The starting design is an antibody Fv modelled against a bacterial MOSC domain-containing protein.

Target: MSVMKKVVALFIAEDGEAPMQAVDTVQLESGKGIVGDRYYHDKGTFSEKLAGLPDRELTLIESEKIADFNQTFGFDFSSGDFRRNIVTEGVDLNSLVDQEFSIGAVRLRGIRLCEPCAHLAGVLVPELLPGMVHKAGLRAQILEDGLINISDPIQI

Starting design: VH: QVQLVESGGGVVRPGRSLRLSCAASGFTLSDYFMNWVRQAPGKGLEWVAYIIRSGNFTYYRDSVKGRFTISRDDSKNTLYLQMNSLRTEDTAVYYCARIDMEELSPDDAAYYMDVWGLGTTVTVSS VL: DIVMTQSPLSLSVTPGEPASISCRSSQSLDTETGLIYLDWYLQKPGHSPQLLIYLASERFSGVPDRFSGSGSGTEYTLKISRVEAEDVGVYYCMQNLFLPYTFGQGTKLEIK

The two are predicted to dock like this:
């Protein structure tokens, strides 16, 4: 065991084409997502396809997977470039599919992995596809309303 | 017809600068990742620099880092290579090449250099 | 940087005979999806390079079926089943999995 399980960064974007904005706190609403985020307003790249599904509410990614990608493939991307909402440290997000977990006081359920897609690879780099298979994060459902802050602990 | 044409090469003394241009026709440059590849006289191919579609990320081989700048002006459908502090070892034919990304599935793609320019010659000598 | 090593560096072939060119990478190019980002290029005398093979084994559009690519891990091969006069030139393997992208030294193919 090397590090505590915690949030290390938070990001939202007003629409699917807007740059991700780093924030210190996000408001989560069950059934809707993160207040101010593109999917909360149904303006995300996949909002029409994901409408009504429990896995559209928020996304997470491990900071370790971002660092490994940069080191292995020769990039220096920042965590916001991967367009996930919550960047974590010390947690195996892939193990949380079909599991309930909490961040601070907020309860969540892992729904399915975020795989890299050709759309993001076309916007970022094509190496994203071979480099981030099974490493590009987790889609989660919000079970209870609440706030998440940078440094909040993650409990499984 | 799809084409890339380089220009701006020439003979210069060490320490001087040149700006190479790569004009694209028959396709929209902003849809593609772009790079420069060079070939010294009698030598093999050597990758030089890469720029993503947005222009927000660039990568350079170590020997040119800090001296060369790759950029794109999508409104002019043109890729550039600004070469500063030129050295004799920079003597080469410079090619621009586009990287096409072919979606195989939502989660898989191929990417490769499908269109190469004609090349422009840079000679750095005293 | 990934070093790509080709052999032989020069090859003289009687027309109609097969040719084989090897390429070895300094580390594995295998990926979890099974796609291998290893290309082959041909540069004919006086011309720009042209793509022959991508993803280790996929022929690019318009490339004759006498060209084939294979390999995995660190070992890759380009084969020409029957060499023709227009196949003369320098063949390069290139890995495009890890930046910086790197080419092999080239293999010059000539007709006897």
């Amino acid at each position: 065991m090397s590090v505590m399980k915690k949030v290390v960064a938070l990001f939202i974007a007003e629409d699917g084409e807007a740059p991700m904005q780093a924030v210190d706190t996000v408001q989560l609403e069950s059934g809707k997502g993160i207040v101010g985020d593109r999917y909360y307003h149904d303006k995300g790249t996949f909002s029409e396809k994901l409408a009504g599904l429990p896995d559209r509410e928020l996304t997470l990614i491990e900071s370790e997977k971002i660092a490994d990608f940069n080191q292995t493939f020769g990039f220096d991307f920042s965590s916001g470039d991967f367009r996930r909402n919550i960047v974590t440290e010390g947690v195996d997000l892939n193990s949380l599919v079909d599991q309930e977990f909490s961040i601070g006081a907020v309860r969540l359920r892992g729904i399915r992995l975020c795989e890299p897609c050709a759309h993001l690879a076309g916007v970022l780099v094509p190496e994203l596809l071979p480099g981030m298979v099974h490493k590009a994060g987790l889609r989660a459902q919000i079970l209870e309303d609440g706030l998440i802050n940078i440094s909040d602990p993650i409990q499984i | 017809q799809v084409q890339l044409v380089e220009s701006g090469g020439g003979v210069v003394r060490p320490g001087r600068s040149l700006r190479l241009s790569c004009a694209a026709s028959g396709f929209t440059l902003s849809d593609y990742f772009m790079n420069w590849v060079r070939q010294a006289p009698g030598k093999g191919l050597e990758w030089v620099a890469y720029i993503i579609r947005s222009g927000n990320f660039t990568y350079y081989r170590d020997s040119v880092k800090g001296r060369f700048t790759i950029s794109r002006d999508d409104s002019k459908n043109t890729l550039y290579l600004q070469m500063n502090s030129l050295r004799t070892e920079d003597t080469a034919v410079y090619y621009c090449a586009r990287i096409d990304m072919e979606e195989l599935s939502p989660d898989d793609a191929a990417y490769y250099m499908d269109v190469w320019g004609l090349g422009t010659t840079v000679t750095v000598s005293s | 940087d990934i070093v790509m090593t080709q052999s032989p560096l020069s090859l003289s072939v009687t027309p109609g005979e097969p040719a084989s060119i090897s390429c070895r990478s300094s580390q594995s190019l295998d990926t979890e999806t099974g796609l291998i980002y290893l290309d082959w290029y041909l540069q004919k005398p006086g011309h720009s390079p042209q793509l022959l093979i991508y993803l280790a084994s996929e022929r690019f559009s318009g490339v004759p079926d006498r060209f084939s690519g294979s390999g995995s891990g660190t070992e890759y091969t380009l084969k020409i089943s029957r060499v023709e006069a227009e196949d003369v030139g320098v063949y390069y393997c290139m890995q495009n999995l890890f930046l910086p992208y790197t080419f092999g030294q080239g293999t010059k193919l000539e007709i006897k």

All structures and outcomes here come from computation, not experiment. Numbering is sequential along each chain and follows no antibody scheme.

The Fv sits across two stretches of the target. Heavy-chain Phe33, Arg53 and CDR-H3 cover much of the largely helical segment from Ala118 to Glu127, with light-chain Tyr37 on target Pro130 just beyond. CDR-H2 and CDR-L3 share the other stretch, from Thr72 to Phe77.

## Light-chain Y37K

The first candidate puts lysine in place of Tyr37, which rests against target Pro130. Introducing Y37K lowers the predicted affinity. No reliable pose emerges, but a flexible, charged side chain is probably a poor substitute for a ring against proline.

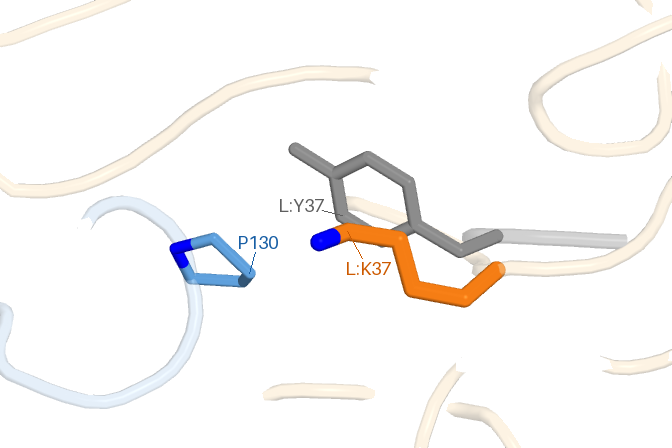
Light-chain Y37K laid onto the parent's pose, with the old side chain gray, the new one orange and target Pro130 blue. Dashes in these pictures mark polar contacts in a single prediction; a bond that most other predictions lack is treated as absent in the text.

## Heavy-chain P106V

Pro106 in CDR-H3, whose backbone hydrogen-bonds to that of target Ala118, becomes valine. Judged against the parent, the best design so far, predicted binding is about the same. Valine keeps the bond, which needs no particular side chain, and reaches target Phe46 without evident benefit. Proline stays.

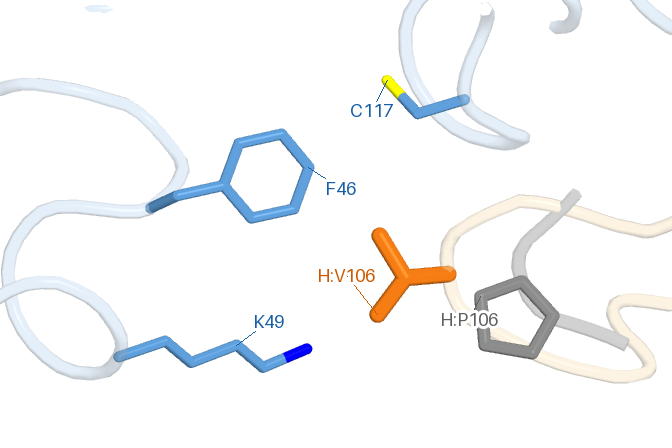
Heavy-chain P106V with target Phe46, Lys49 and Cys117.

## Heavy-chain I52M

Methionine replaces Ile52, a CDR-H2 residue that only grazes target Leu124 and Val125. The modelled variant is seemingly a weaker binder. Its placement is too uncertain for contacts to explain this, though the branched isoleucine may help support the loop.

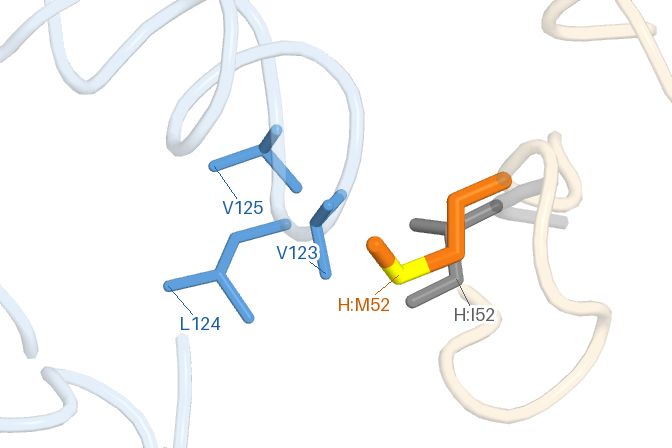
Heavy-chain I52M with target Val123, Leu124 and Val125.

## Heavy-chain R53L

Arg53 lies against target Gly122 and hydrogen-bonds to its backbone. Introducing leucine here lowers the computed affinity. There is no dependable pose to inspect, but a leucine side chain cannot donate that bond, which may contribute.

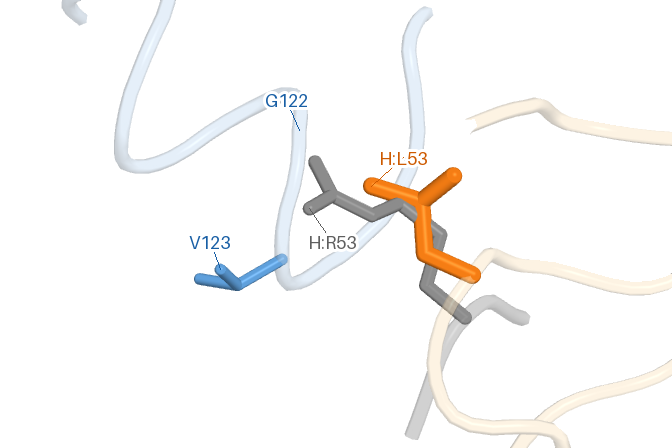
Heavy-chain R53L with target Gly122 and Val123.

## Heavy-chain R53S

The same arginine at target Gly122 now becomes a small, polar serine. Relative to the parent, R53S diminishes predicted binding. The pose is again uncertain; polarity without arginine's reach or charge seems insufficient.

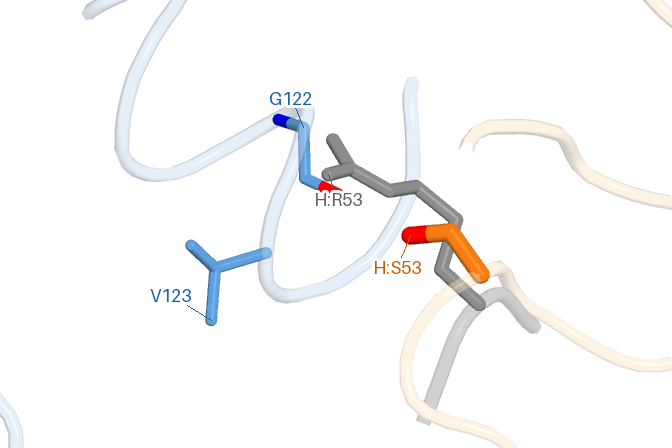
Heavy-chain R53S laid onto the parent's pose, with target Gly122 and Val123.

## Heavy-chain R53P

Proline takes the place of Arg53 opposite target Gly122. This variant appears weaker in the model, and its position on the target is unresolved. Proline removes the side-chain donor and constrains the backbone, either of which could disturb CDR-H2.

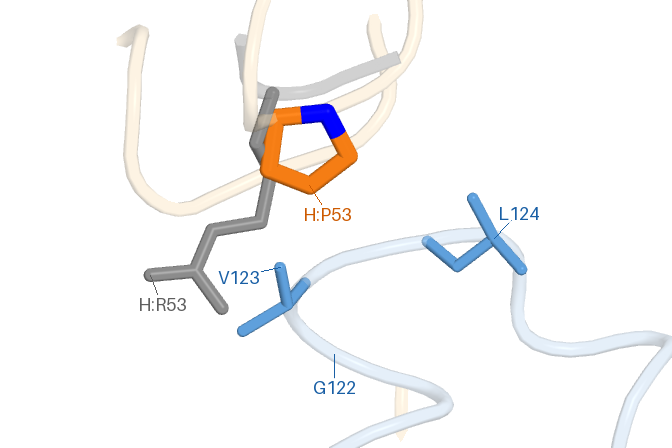
Heavy-chain R53P laid onto the parent's pose, with target Gly122, Val123 and Leu124.

## Heavy-chain D107N

Asp107 in CDR-H3 skims target Glu115, Pro116, Cys117 and Leu129. Introducing asparagine greatly raises the predicted affinity, and this candidate becomes the parent.

Asn107 hydrogen-bonds to the backbone of target Pro116. Elsewhere, light-chain Thr31 meets target Pro130, while heavy-chain Tyr50 loses its bond to target Glu127. The amide keeps aspartate's shape but drops its charge, so relief of repulsion near Glu115 may matter more than the new bond.

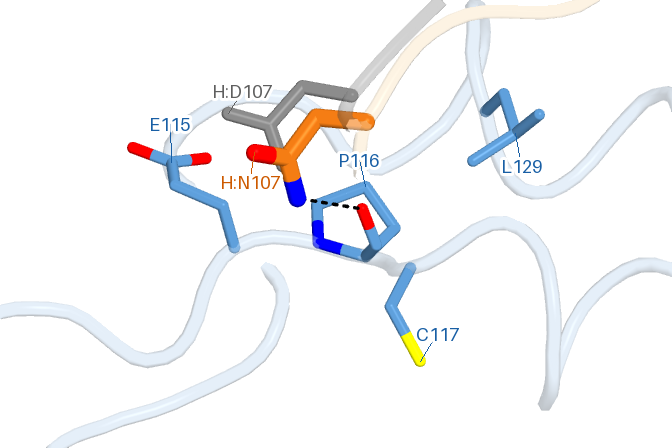
Heavy-chain D107N with target Glu115, Pro116, Cys117 and Leu129.

## Heavy-chain D108T

Next door, Asp108 brushes target Leu129 and is replaced by threonine. Against the new parent, D108T improves predicted binding and is carried forward. Threonine touches Leu129 just as lightly, so contacts do not explain the gain. Shedding another negative charge, here beside a hydrophobic residue, is a plausible cause.

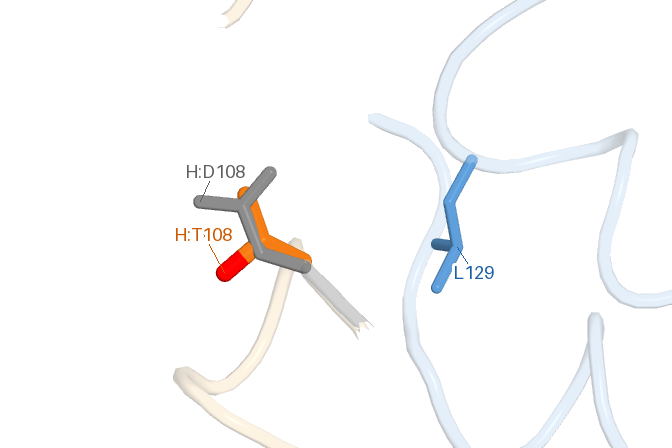
Heavy-chain D108T with target Leu129.

## Heavy-chain I99L

Ile99 in CDR-H3, which has no consistent contact with the target, becomes leucine. The modelled variant seems no different as a binder and is not kept. Leucine just reaches target Pro126, and changes elsewhere may offset one another: for example, target Glu127 regains its bond to heavy-chain Tyr50 but loses contact with heavy-chain Tyr111.

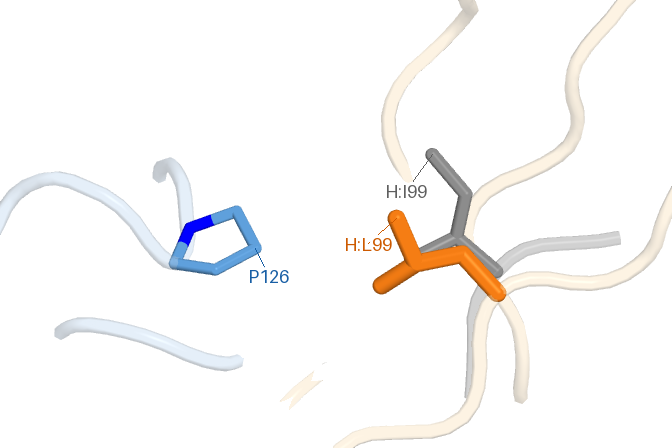
Heavy-chain I99L with target Pro126.

## Heavy-chain Y111M

Tyr111 in CDR-H3 lies across target Pro126 and Glu127. Introducing methionine lowers the expected affinity. It retains Pro126 but loses Glu127, suggesting that a broad ring covers this helical surface better than a narrow, flexible chain.

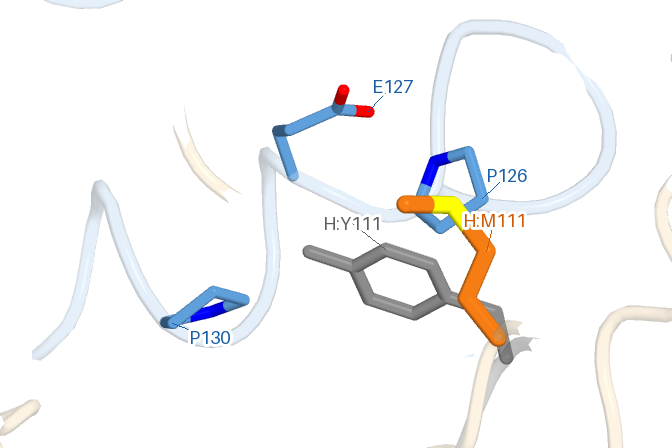
Heavy-chain Y111M with target Pro126, Glu127 and Pro130.

## Heavy-chain R53Y

Arg53, still bonded to the backbone of target Gly122, is exchanged for tyrosine. Compared with the parent, predicted binding is sharply diminished. Yet tyrosine keeps both the bond and the packing at Gly122, and adds target Val123.

Other contacts come and go, with heavy-chain Phe57 losing target Asp76 and heavy-chain Tyr111 losing target Glu127, but these hardly explain so large a drop. Taken with leucine, serine and proline, the result suggests that arginine's charge or shape matters beyond its hydrogen bond.

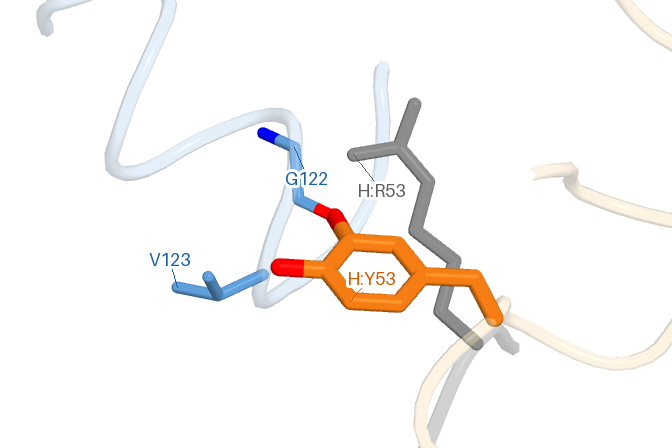
Heavy-chain R53Y with target Gly122 and Val123.

## Light-chain N96D

Aspartate replaces Asn96, a CDR-L3 residue in marginal contact with target Glu127. In the modelled complex, the variant binds about as well as the parent, which stays. The contact remains marginal, perhaps too remote for the added charge to matter.

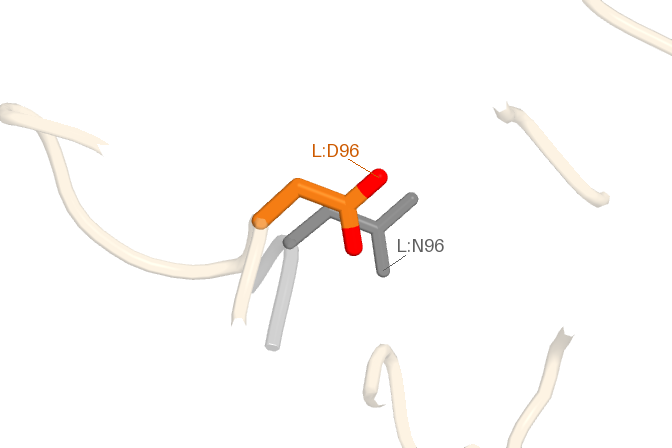
Light-chain N96D, with no target residue near enough to be drawn.

## Light-chain Y37V

This candidate exchanges Tyr37, the CDR-L1 ring on target Pro130, for valine. The replacement greatly lowers the predicted affinity. Valine makes no lasting contact with the target and is probably too short. Since lysine also falls behind, the position seems to need both the reach and the flat face of a ring.

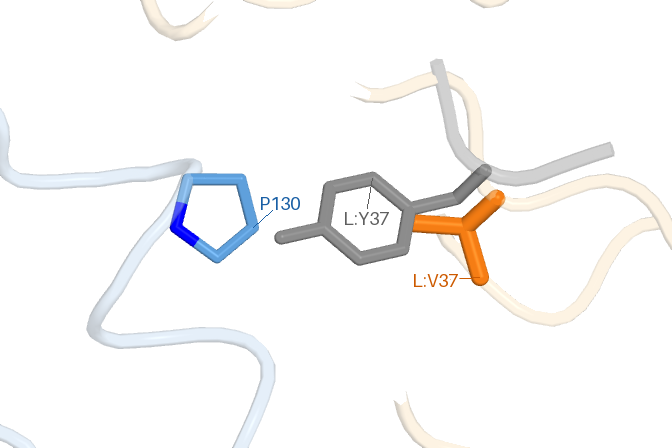
Light-chain Y37V with target Pro130.

## Heavy-chain F57K

Phe57 in CDR-H2 leans on target Phe75 and Asp76, and here becomes lysine. Judged against the parent, F57K improves predicted binding and is carried forward.

Lys57 forms a salt bridge with target Asp76, hydrogen-bonds to its backbone and lies against target Phe77. Heavy-chain Tyr59 trades target Gly74 for Phe75 and a hydrogen bond to Asp76, while heavy-chain Tyr50 gains target Val125. Lysine probably suits this patch because its amine complements the acid while its aliphatic stem still offers packing.

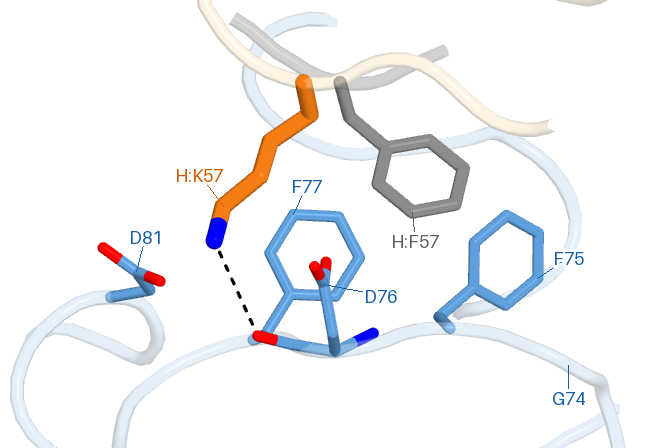
Heavy-chain F57K with target Gly74, Phe75, Asp76, Phe77 and Asp81.

## Heavy-chain F33Y

Phe33 in CDR-H1 nestles among target Gly122, Leu124, Val125 and Pro126; tyrosine adds a hydroxyl to its ring. The modelled variant is seemingly no stronger or weaker, so phenylalanine stays. Tyr33 hydrogen-bonds to the target backbone at Ala121, Gly122 and Leu124 and still covers Val125 and Pro126, though heavy-chain Tyr50 loses Val125. The new bonds may only repay the cost of stripping water from these polar groups.

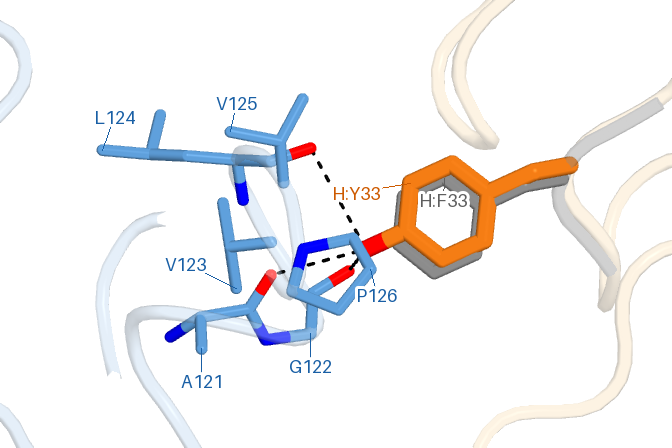
Heavy-chain F33Y with target residues Ala121 through Pro126.

## Heavy-chain N107Y

Asn107 is bonded to the backbone of target Pro116. Introducing tyrosine leaves the predicted affinity about level, and asparagine is retained. The ring gives up that bond and settles against target Glu115 and Cys117. That such different neutral residues perform alike suggests that removing aspartate's charge is the main benefit here.

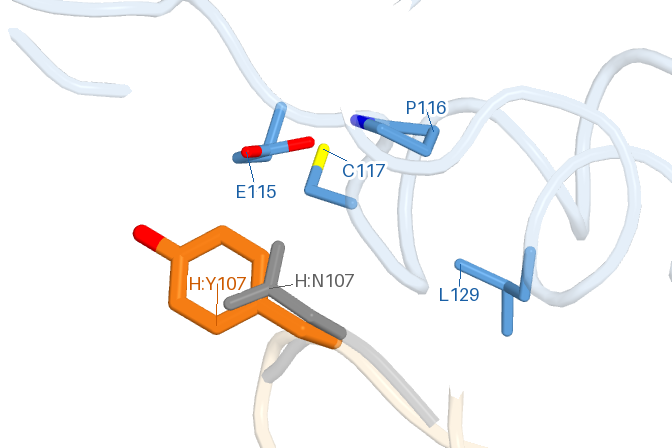
Heavy-chain N107Y with target Glu115, Pro116, Cys117 and Leu129.

## Light-chain F98D

Phe98 in CDR-L3, which covers target Thr72 and Phe73, becomes aspartate. Relative to the parent, F98D diminishes predicted binding. Aspartate keeps only Phe73, although light-chain Tyr101 gains packing against target Glu127. A small, charged group is probably a poor partner for this aromatic patch.

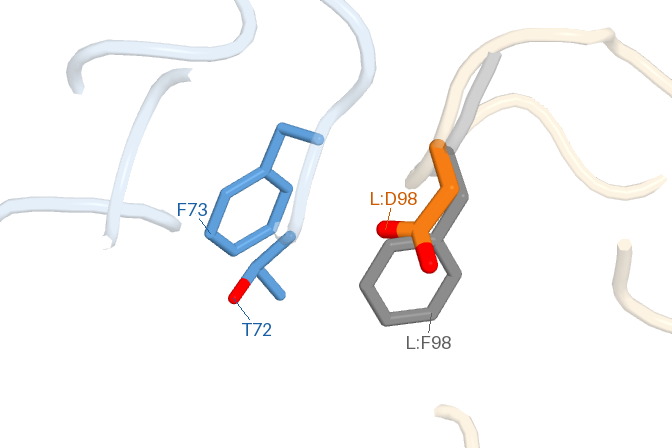
Light-chain F98D with target Thr72 and Phe73.

## The final design and what the target favors

The best design carries heavy-chain D107N, D108T and F57K. It is predicted to bind far better than the start, and its interface is modelled with confidence.

Final design: VH: QVQLVESGGGVVRPGRSLRLSCAASGFTLSDYFMNWVRQAPGKGLEWVAYIIRSGNKTYYRDSVKGRFTISRDDSKNTLYLQMNSLRTEDTAVYYCARIDMEELSPNTAAYYMDVWGLGTTVTVSS VL: DIVMTQSPLSLSVTPGEPASISCRSSQSLDTETGLIYLDWYLQKPGHSPQLLIYLASERFSGVPDRFSGSGSGTEYTLKISRVEAEDVGVYYCMQNLFLPYTFGQGTKLEIK

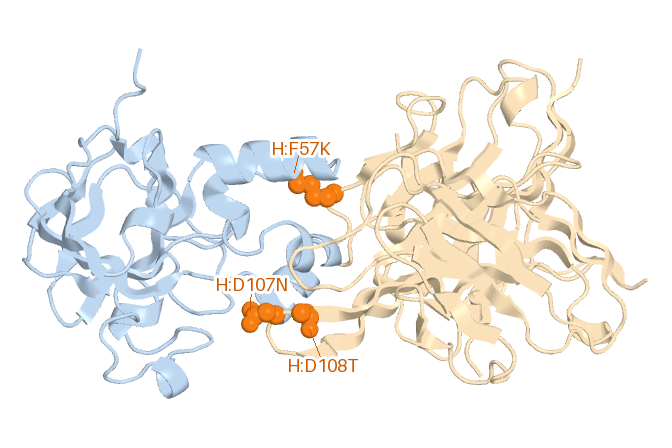
The whole final complex, with the target pale blue, the binder pale orange and the side chains that differ from the start as orange spheres.

The predictions favor neutral residues at heavy-chain positions 107 and 108, near target Glu115 and Leu129: asparagine or tyrosine at the first, threonine at the second. They also favor lysine at heavy-chain 57, facing target Asp76, and arginine at heavy-chain 53, on target Gly122.

Aromatic rings are preferred at light-chain 37 against target Pro130, light-chain 98 against target Thr72 and Phe73, and heavy-chain 111 across target Pro126 and Glu127. Heavy-chain 33 accepts phenylalanine or tyrosine, and heavy-chain 52 does better with isoleucine than methionine.

The models argue against acids at heavy-chain 107 and 108, against trading those rings for smaller or more flexible side chains, and against replacing heavy-chain Arg53, even with a residue that keeps its hydrogen bond.